Substitutions in a minibinder against secondary thiamine-phosphate synthase

The target is secondary thiamine-phosphate synthase, or possibly one domain of it. The site spans two helical stretches, a short piece of strand and the neighboring loops, and it mixes several arginines with acidic side chains and nonpolar patches.

Target sequence: MRQAHGSLTIGTRGQGLVEITREVATWLDEQRIVNGLLTVFCRHTSASLTINENAAPAVRRDLERYFSTLAPESRSYEHDDEGPDDMPAHLKTALTDVSLSIPVQDGRMVLGTWQGMYLFEHRTAPHRRTLALHVIGE

Starting binder, 86 residues: MEEYLKIAVKLLRKIFPDMSEEKAKKMVKEQVEDEMKYNGLNEADAFKVVILKLYLKAEGKPADFTAKEVKEFQKNFEKFAKKILN

The two are predicted to dock like this:
Amino acid sequence: MRQAHGSLTIGTRGQGLVEITREVATWLDEQRIVNGLLTVFCRHTSASLTINENAAPAVRRDLERYFSTLAPESRSYEHDDEGPDDMPAHLKTALTDVSLSIPVQDGRMVLGTWQGMYLFEHRTAPHRRTLALHVIGE
Amino acid sequence: MEEYLKIAVKLLRKIFPDMSEEKAKKMVKEQVEDEMKYNGLNEADAFKVVILKLYLKAEGKPADFTAKEVKEFQKNFEKFAKKILN
Repeated sequence: MRQAHGSLTIGTRGQGLVEITREVATWLDEQRIVNGLLTVFCRHTSASLTINENAAPAVRRDLERYFSTLAPESRSYEHDDEGPDDMPAHLKTALTDVSLSIPVQDGRMVLGTWQGMYLFEHRTAPHRRTLALHVIGE
Repeated sequence: MEEYLKIAVKLLRKIFPDMSEEKAKKMVKEQVEDEMKYNGLNEADAFKVVILKLYLKAEGKPADFTAKEVKEFQKNFEKFAKKILN
């Protein structure tokens, strides 16, 4: 049984989904784990993770549009000291994933044909986001 | 690039058989623009990455390729293109 830790820094250009499947797959391949469990952890409170379809670009746009209506900047929030998009970003983060757990088989993530891994940026300004990676197995 | 577009559209319509050629071209171009923007690729390299993604999906596989696999695919692209066009 072996394990490895790593980190990815992803630059974002504002609100939206940034696919990270290739970056994670590249890191995993370097660890040479054949069978195991991969954890991806988002070290932020205003950005999050999700696994969703990565075939039709319209799915990404529909998701982004839907989330903009769930926690609009126009709503009154008690926490309003850090700009109009701050509390909405925390809310959107709470509705999505802070971590992903992906089984590893034959040296690859067991993703279905239509699944991609995404970092979901909820702030309007560009950010650098840190993802922690951990894999354990054989 | 017209040949690359033809290959990508063929693969996309294999995945989505009811999609019009016009819609398929639009979707391919959008994906190529995304690769150029987010990964800093020139147009030819962006097309090759999009083609790899579509090929895998047409074979029922996830697009979880590594940076090494992308480089190898780009290096062997002409052999691959002949296979797809047959």

All structures here are computer models of the complex, and all binding outcomes are predictions from them, not measurements.

In the starting model, the binder's first helix touches target Trp114, and its second runs past target Pro57, Arg60, Arg61 and Arg22. The third helix faces target Glu19 and Asn54. The following loop and the start of the fourth helix lie along target Thr113, Arg108 and Thr26.

The first mutant, p.Asp64Asn, is predicted to bind about as well as the starting design. Binder Asp64, in the loop after the third helix, holds target Arg108 through a salt bridge and a backbone hydrogen bond. Asparagine gives these up and hydrogen-bonds to the backbone of target Met109, so the charge appears dispensable when a similarly shaped polar residue takes over. The starting design stays.

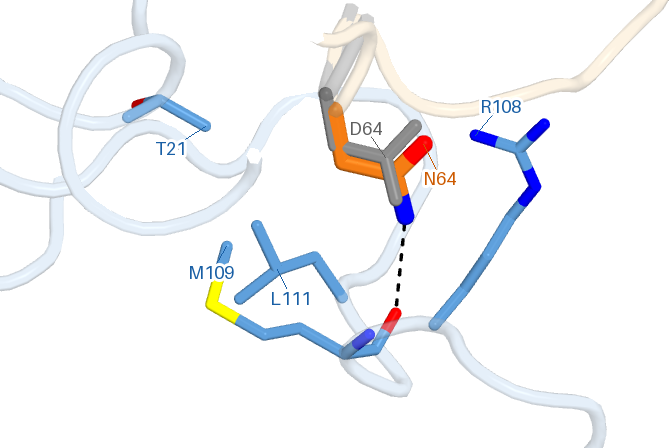
Binder p.Asp64Asn, with the old side chain gray, the new one orange, and target residues including Arg108 and Met109 blue. Only one of the repeated predictions is pictured each time, with dashes for its possible hydrogen bonds; the text goes by what most predictions agree on, which may be fewer bonds.

For p.Glu30Ala, the computed verdict is destabilizing for binding. Alanine at this second-helix position still rests against target Pro57 but cannot form glutamate's salt bridge with target Arg61. That lost charge pair is the likely cost, and Glu30 is retained.

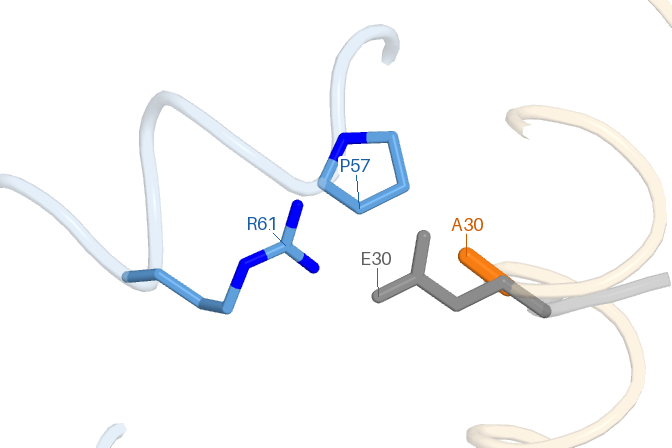
Binder p.Glu30Ala beside target Pro57 and Arg61.

Introducing p.Asp64Tyr loosens the binder's predicted grip. Tyrosine trades the salt bridge for packing against target Ala25, Arg108 and Met109 and a hydrogen bond to the Met109 backbone. Meanwhile, binder Lys53 loses its hold on target Asn54, and binder Lys57 its hydrogen bond to target Thr113. The bulky ring may fit only by shifting the binder, and it is not kept.

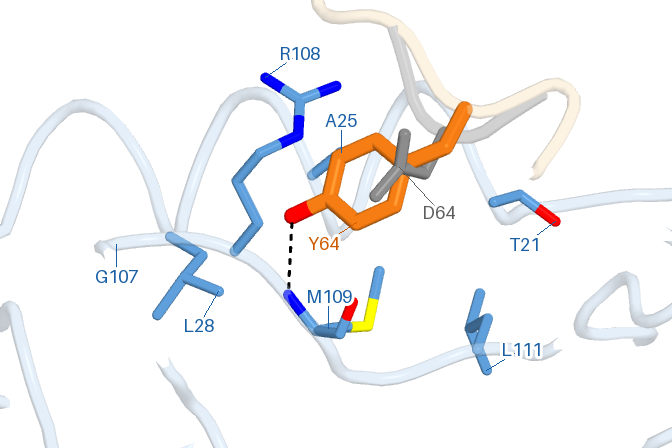
Binder p.Asp64Tyr with target Ala25, Arg108 and Met109.

With p.Ala63His, the binder is expected to bind more loosely. The loop alanine only grazes target Thr21 and Asn54. The mutant yields no reliable model of the complex, so contacts cannot explain the result, though there may be too little room for a ring. Ala63 stays.

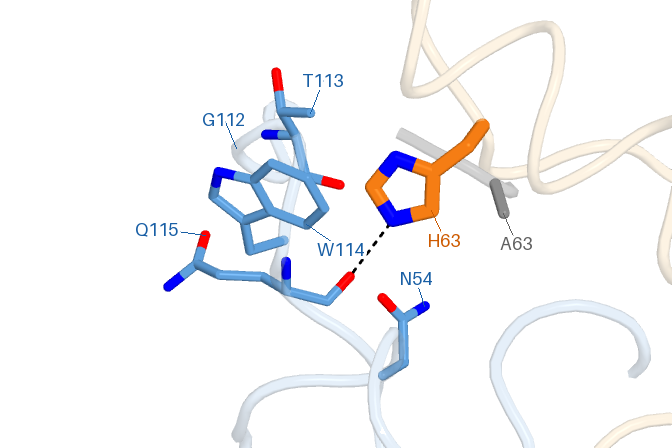
Binder p.Ala63His near target Asn54, Thr113 and Trp114.

The substitution p.Thr66Ser is computed to be neutral for binding. Threonine at this loop position lies against target Ala25, Thr26 and Asp29, whereas serine, a methyl group smaller, keeps only Thr26. Some contacts elsewhere also lapse, including the salt bridge from binder Lys53 to target Glu19. The contacts do not explain why this costs so little, and the best design so far is unchanged.

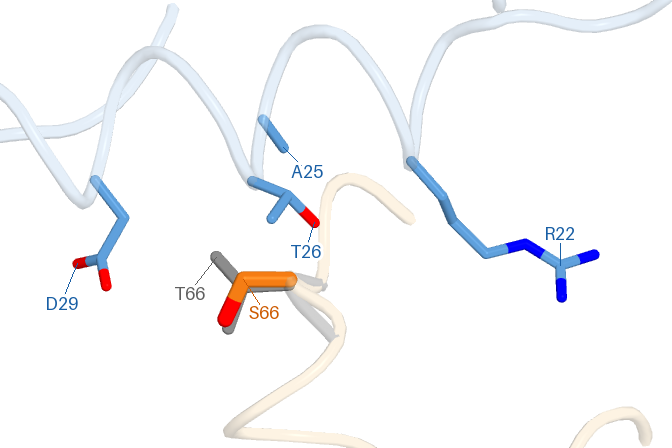
Binder p.Thr66Ser beside target Ala25, Thr26 and Asp29.

Making p.Glu30Asp leaves the modeled grip about the same. The shorter acid still touches target Pro57 and pairs with target Arg61. Taken with the alanine mutant, this suggests that negative charge matters more here than length. Glutamate is carried forward.

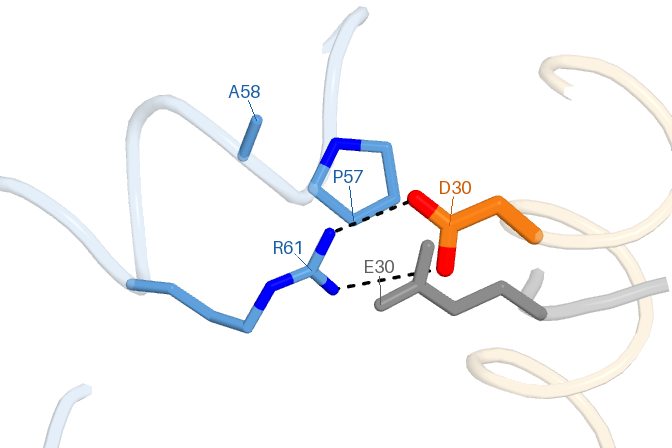
Binder p.Glu30Asp with target Pro57, Ala58 and Arg61.

The p.Phe65Gln mutant is predicted to bind more weakly. In the binder's loop, phenylalanine lies against target Arg22, while glutamine makes only glancing contact there. An aromatic face probably suits the long, flat-tipped arginine better than a flexible amide does. Binder Val70 comes into contact with that arginine without making up the loss, and Phe65 stays.

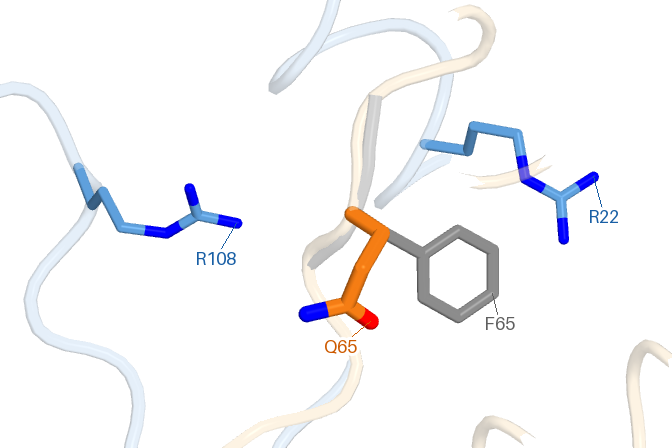
Binder p.Phe65Gln near target Arg22 and Arg108.

For p.Lys61Leu, the predicted effect on binding is neutral. Lysine and leucine both merely brush target Thr113 from this loop position, so the hydrophobic side chain seems to find nothing to bury against. It is not adopted.

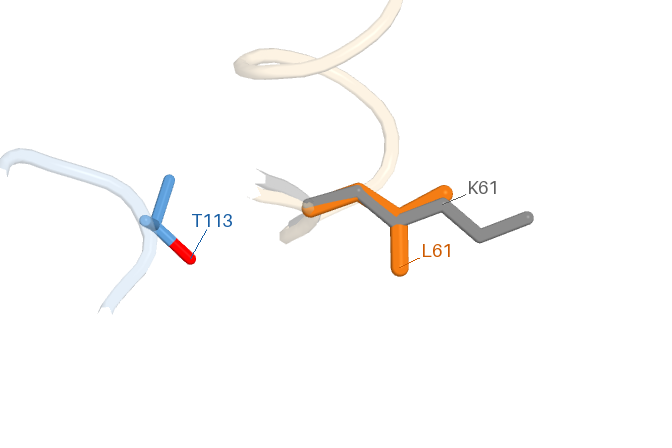
Binder p.Lys61Leu near target Thr113.

Placing p.Tyr38Glu in the second helix leaves the computed grip essentially unchanged. Tyrosine has only marginal contact with target Arg13. Glutamate forms a salt bridge with target Arg60, but binder Asp34 loses its own bridge to that arginine. One acid apparently just replaces another, and Tyr38 is retained.

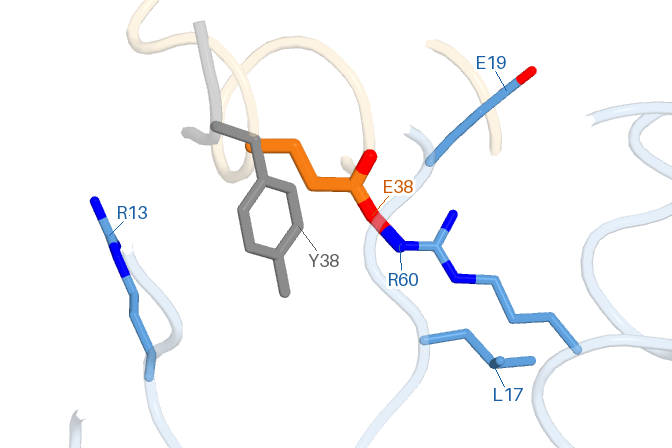
Binder p.Tyr38Glu with target Arg13, Glu19 and Arg60.

With p.Glu35Gln, predicted binding is looser. Glutamate in the second helix forms a salt bridge with target Arg22, while the amide holds no lasting contact with the target. The side chains are nearly the same size, which points to charge as the important property. Glu35 stays.

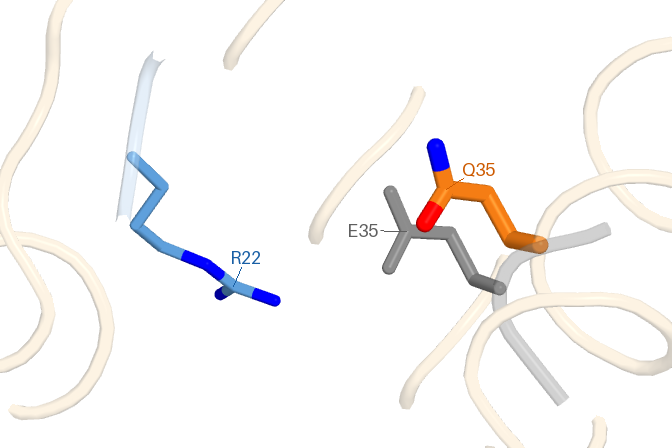
Binder p.Glu35Gln beside target Arg22.

The substitution p.Ala67Tyr is computed to stabilize binding. At the start of the fourth helix, alanine offers only a backbone hydrogen bond to target Thr26. Tyrosine keeps it, lies against target Arg22, Glu23 and Thr26, and hydrogen-bonds to Glu23. The gain plausibly comes from covering more of the target helix without disturbing other contacts. This mutant becomes the best design so far.

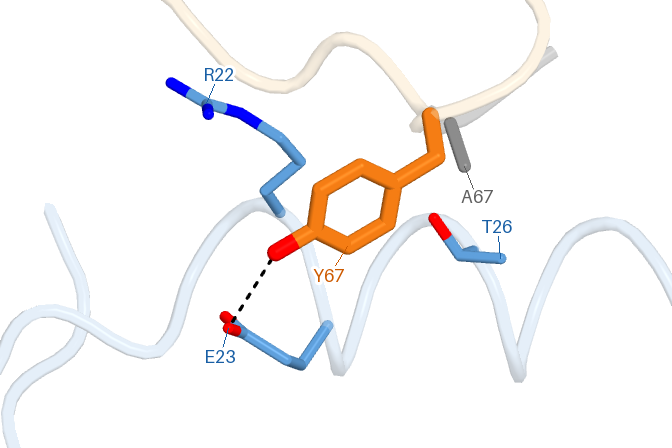
Binder p.Ala67Tyr with target Arg22, Glu23 and Thr26.

Adding p.Lys53Leu to the Tyr67 design loosens its predicted grip. From the third helix, lysine forms a salt bridge with target Glu19, rests on target Asn54 and hydrogen-bonds to its backbone. Leucine scarcely reaches Asn54. This polar spot seems to need a long side chain with an amino tip, and Lys53 is retained.

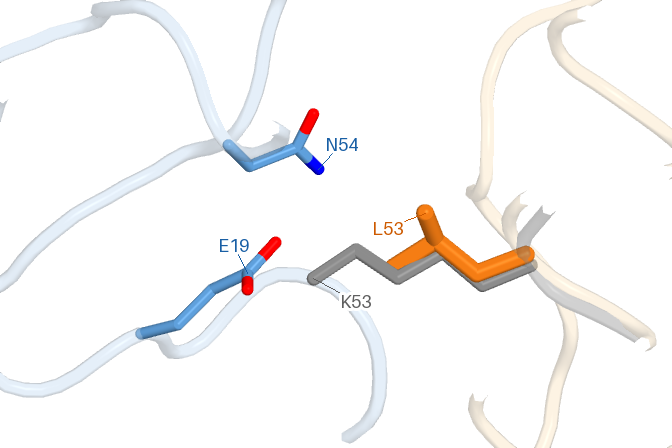
Binder p.Lys53Leu beside target Glu19 and Asn54.

The p.Ile15Trp mutant is expected to bind much like the best design so far. Both side chains sit against target Trp114 from the first helix, and the larger one finds no new partner. Isoleucine appears to supply enough nonpolar surface, and it stays.

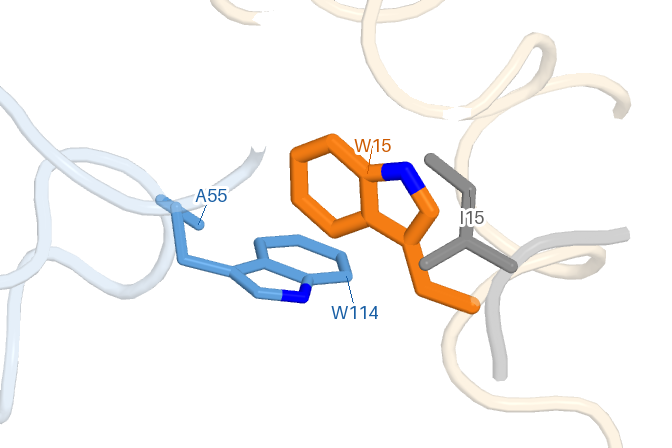
Binder p.Ile15Trp with target Ala55 and Trp114.

For p.Asp64Ile, the computed verdict is strongly destabilizing. Isoleucine keeps the backbone hydrogen bond to target Arg108 and touches target Met109 and Leu111, but the salt bridge goes. Binder Lys53 also loses its hydrogen bond to target Asn54, and binder Thr66 its contact with target Ala25. Since asparagine is tolerated, lost charge alone is an unlikely cause, and a branched, nonpolar side chain may seat the loop poorly. Asp64 stays.

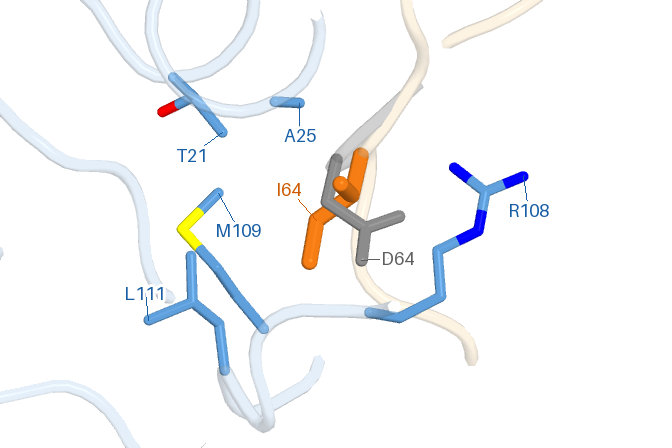
Binder p.Asp64Ile near target Arg108, Met109 and Leu111.

Grafting p.Gln31His onto the best design so far improves its predicted grip. In that design, this second-helix glutamine hydrogen-bonds to the backbone of target Ala55 and lies against target Pro57. Histidine does the same, so the contacts do not explain the gain, though a flat, less flexible ring may fit the proline better. His31 is carried forward with Tyr67.

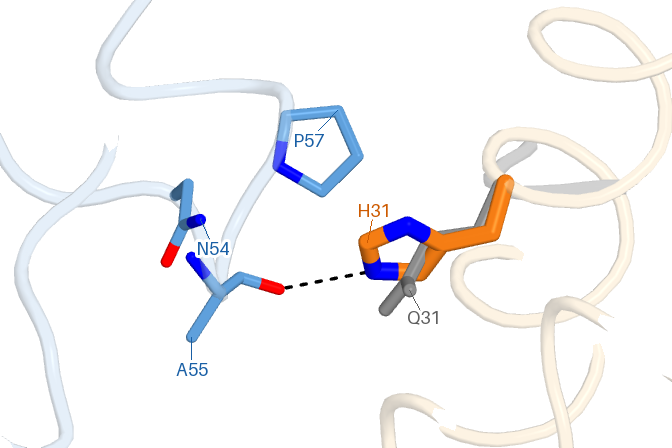
Binder p.Gln31His with target Asn54, Ala55 and Pro57.

On this updated binder, p.Lys61Leu again leaves predicted binding about the same. Either side chain only skims target Thr113, consistent with a position at the edge of the interface. Lys61 remains.

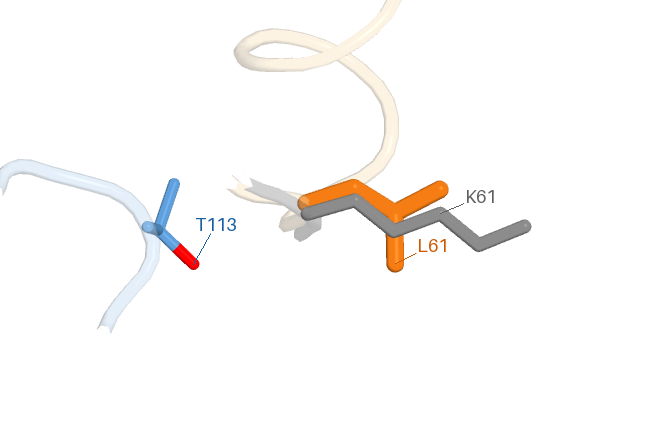
Binder p.Lys61Leu beside target Thr113.

The substitution p.Lys37Gln is modeled as neutral for binding. The backbone of this second-helix lysine hydrogen-bonds to target Arg13, while glutamine hardly engages it. That contact seems to contribute little, or its loss may be offset by removing a positive charge near the arginine. Lys37 is kept.

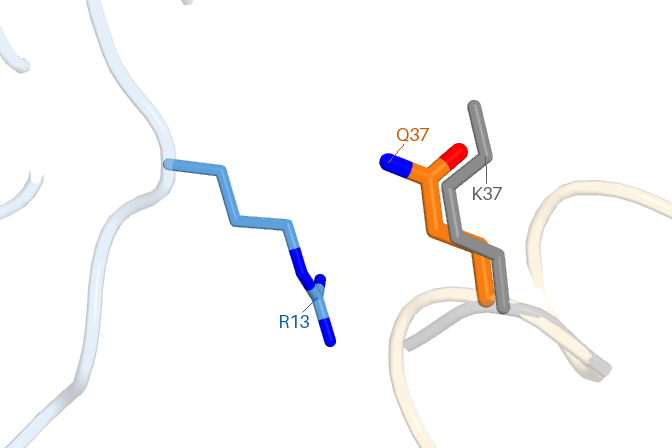
Binder p.Lys37Gln near target Arg13.

Adding p.Asn39Lys tightens the computed grip. Asparagine, late in the second helix, barely reaches target Arg22 and Glu23. The longer lysine forms a salt bridge with target Glu23 and a hydrogen bond to the backbone of target Glu19, and binder Tyr38 now settles against target Val18. Reach and positive charge probably both help, and the substitution is kept.

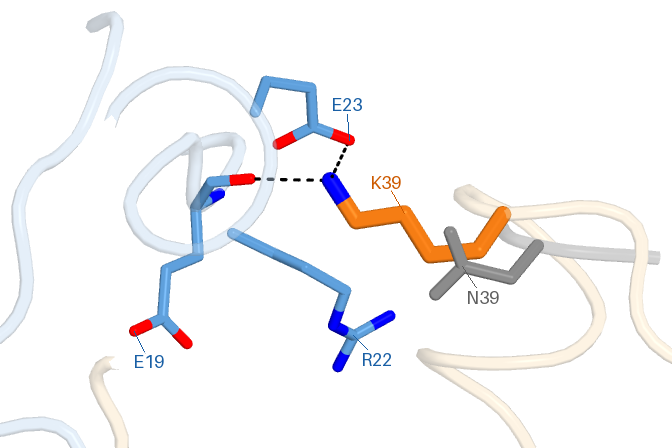
Binder p.Asn39Lys with target Glu19, Arg22 and Glu23.

The best design overall is p.Gln31His + p.Asn39Lys + p.Ala67Tyr. It is predicted to bind far better than the start, and its interface is modeled with confidence.

Final sequence: MEEYLKIAVKLLRKIFPDMSEEKAKKMVKEHVEDEMKYKGLNEADAFKVVILKLYLKAEGKPADFTYKEVKEFQKNFEKFAKKILN

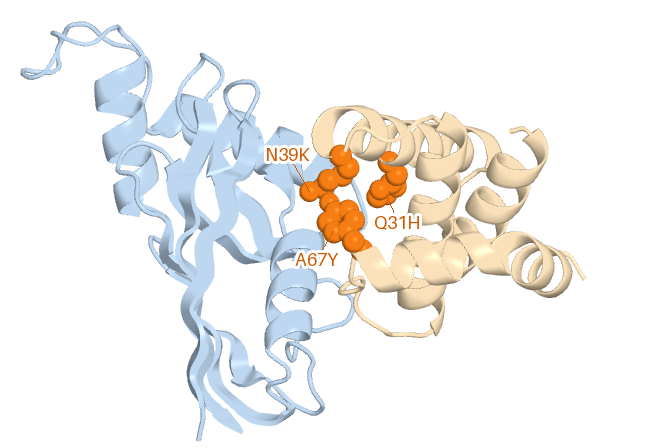
The whole final complex, with the target pale blue, the binder pale orange, and binder His31, Lys39 and Tyr67 as orange spheres.

The predictions favor a binder that answers this target's charges position by position. That means an acid of either length at binder position 30 for target Arg61, binder Glu35 for target Arg22, and lysines at binder positions 39 and 53 for target Glu23 and the Glu19/Asn54 patch, respectively. They also favor rings in particular places: binder His31 against target Ala55 and Pro57, binder Phe65 on target Arg22, and binder Tyr67 across target Arg22, Glu23 and Thr26.

Binder position 64 does best with a small polar residue, aspartate or asparagine, and position 63 does better with alanine than with histidine. Binder positions 15, 37, 38, 61 and 66 tolerate the substitutions tried but gain nothing from them. The models argue against removing the charge at binder positions 30, 35 or 53, replacing the ring at 65 with an amide, and putting a bulky or branched hydrophobic side chain at 64, where new packing comes with the loss of existing polar contacts.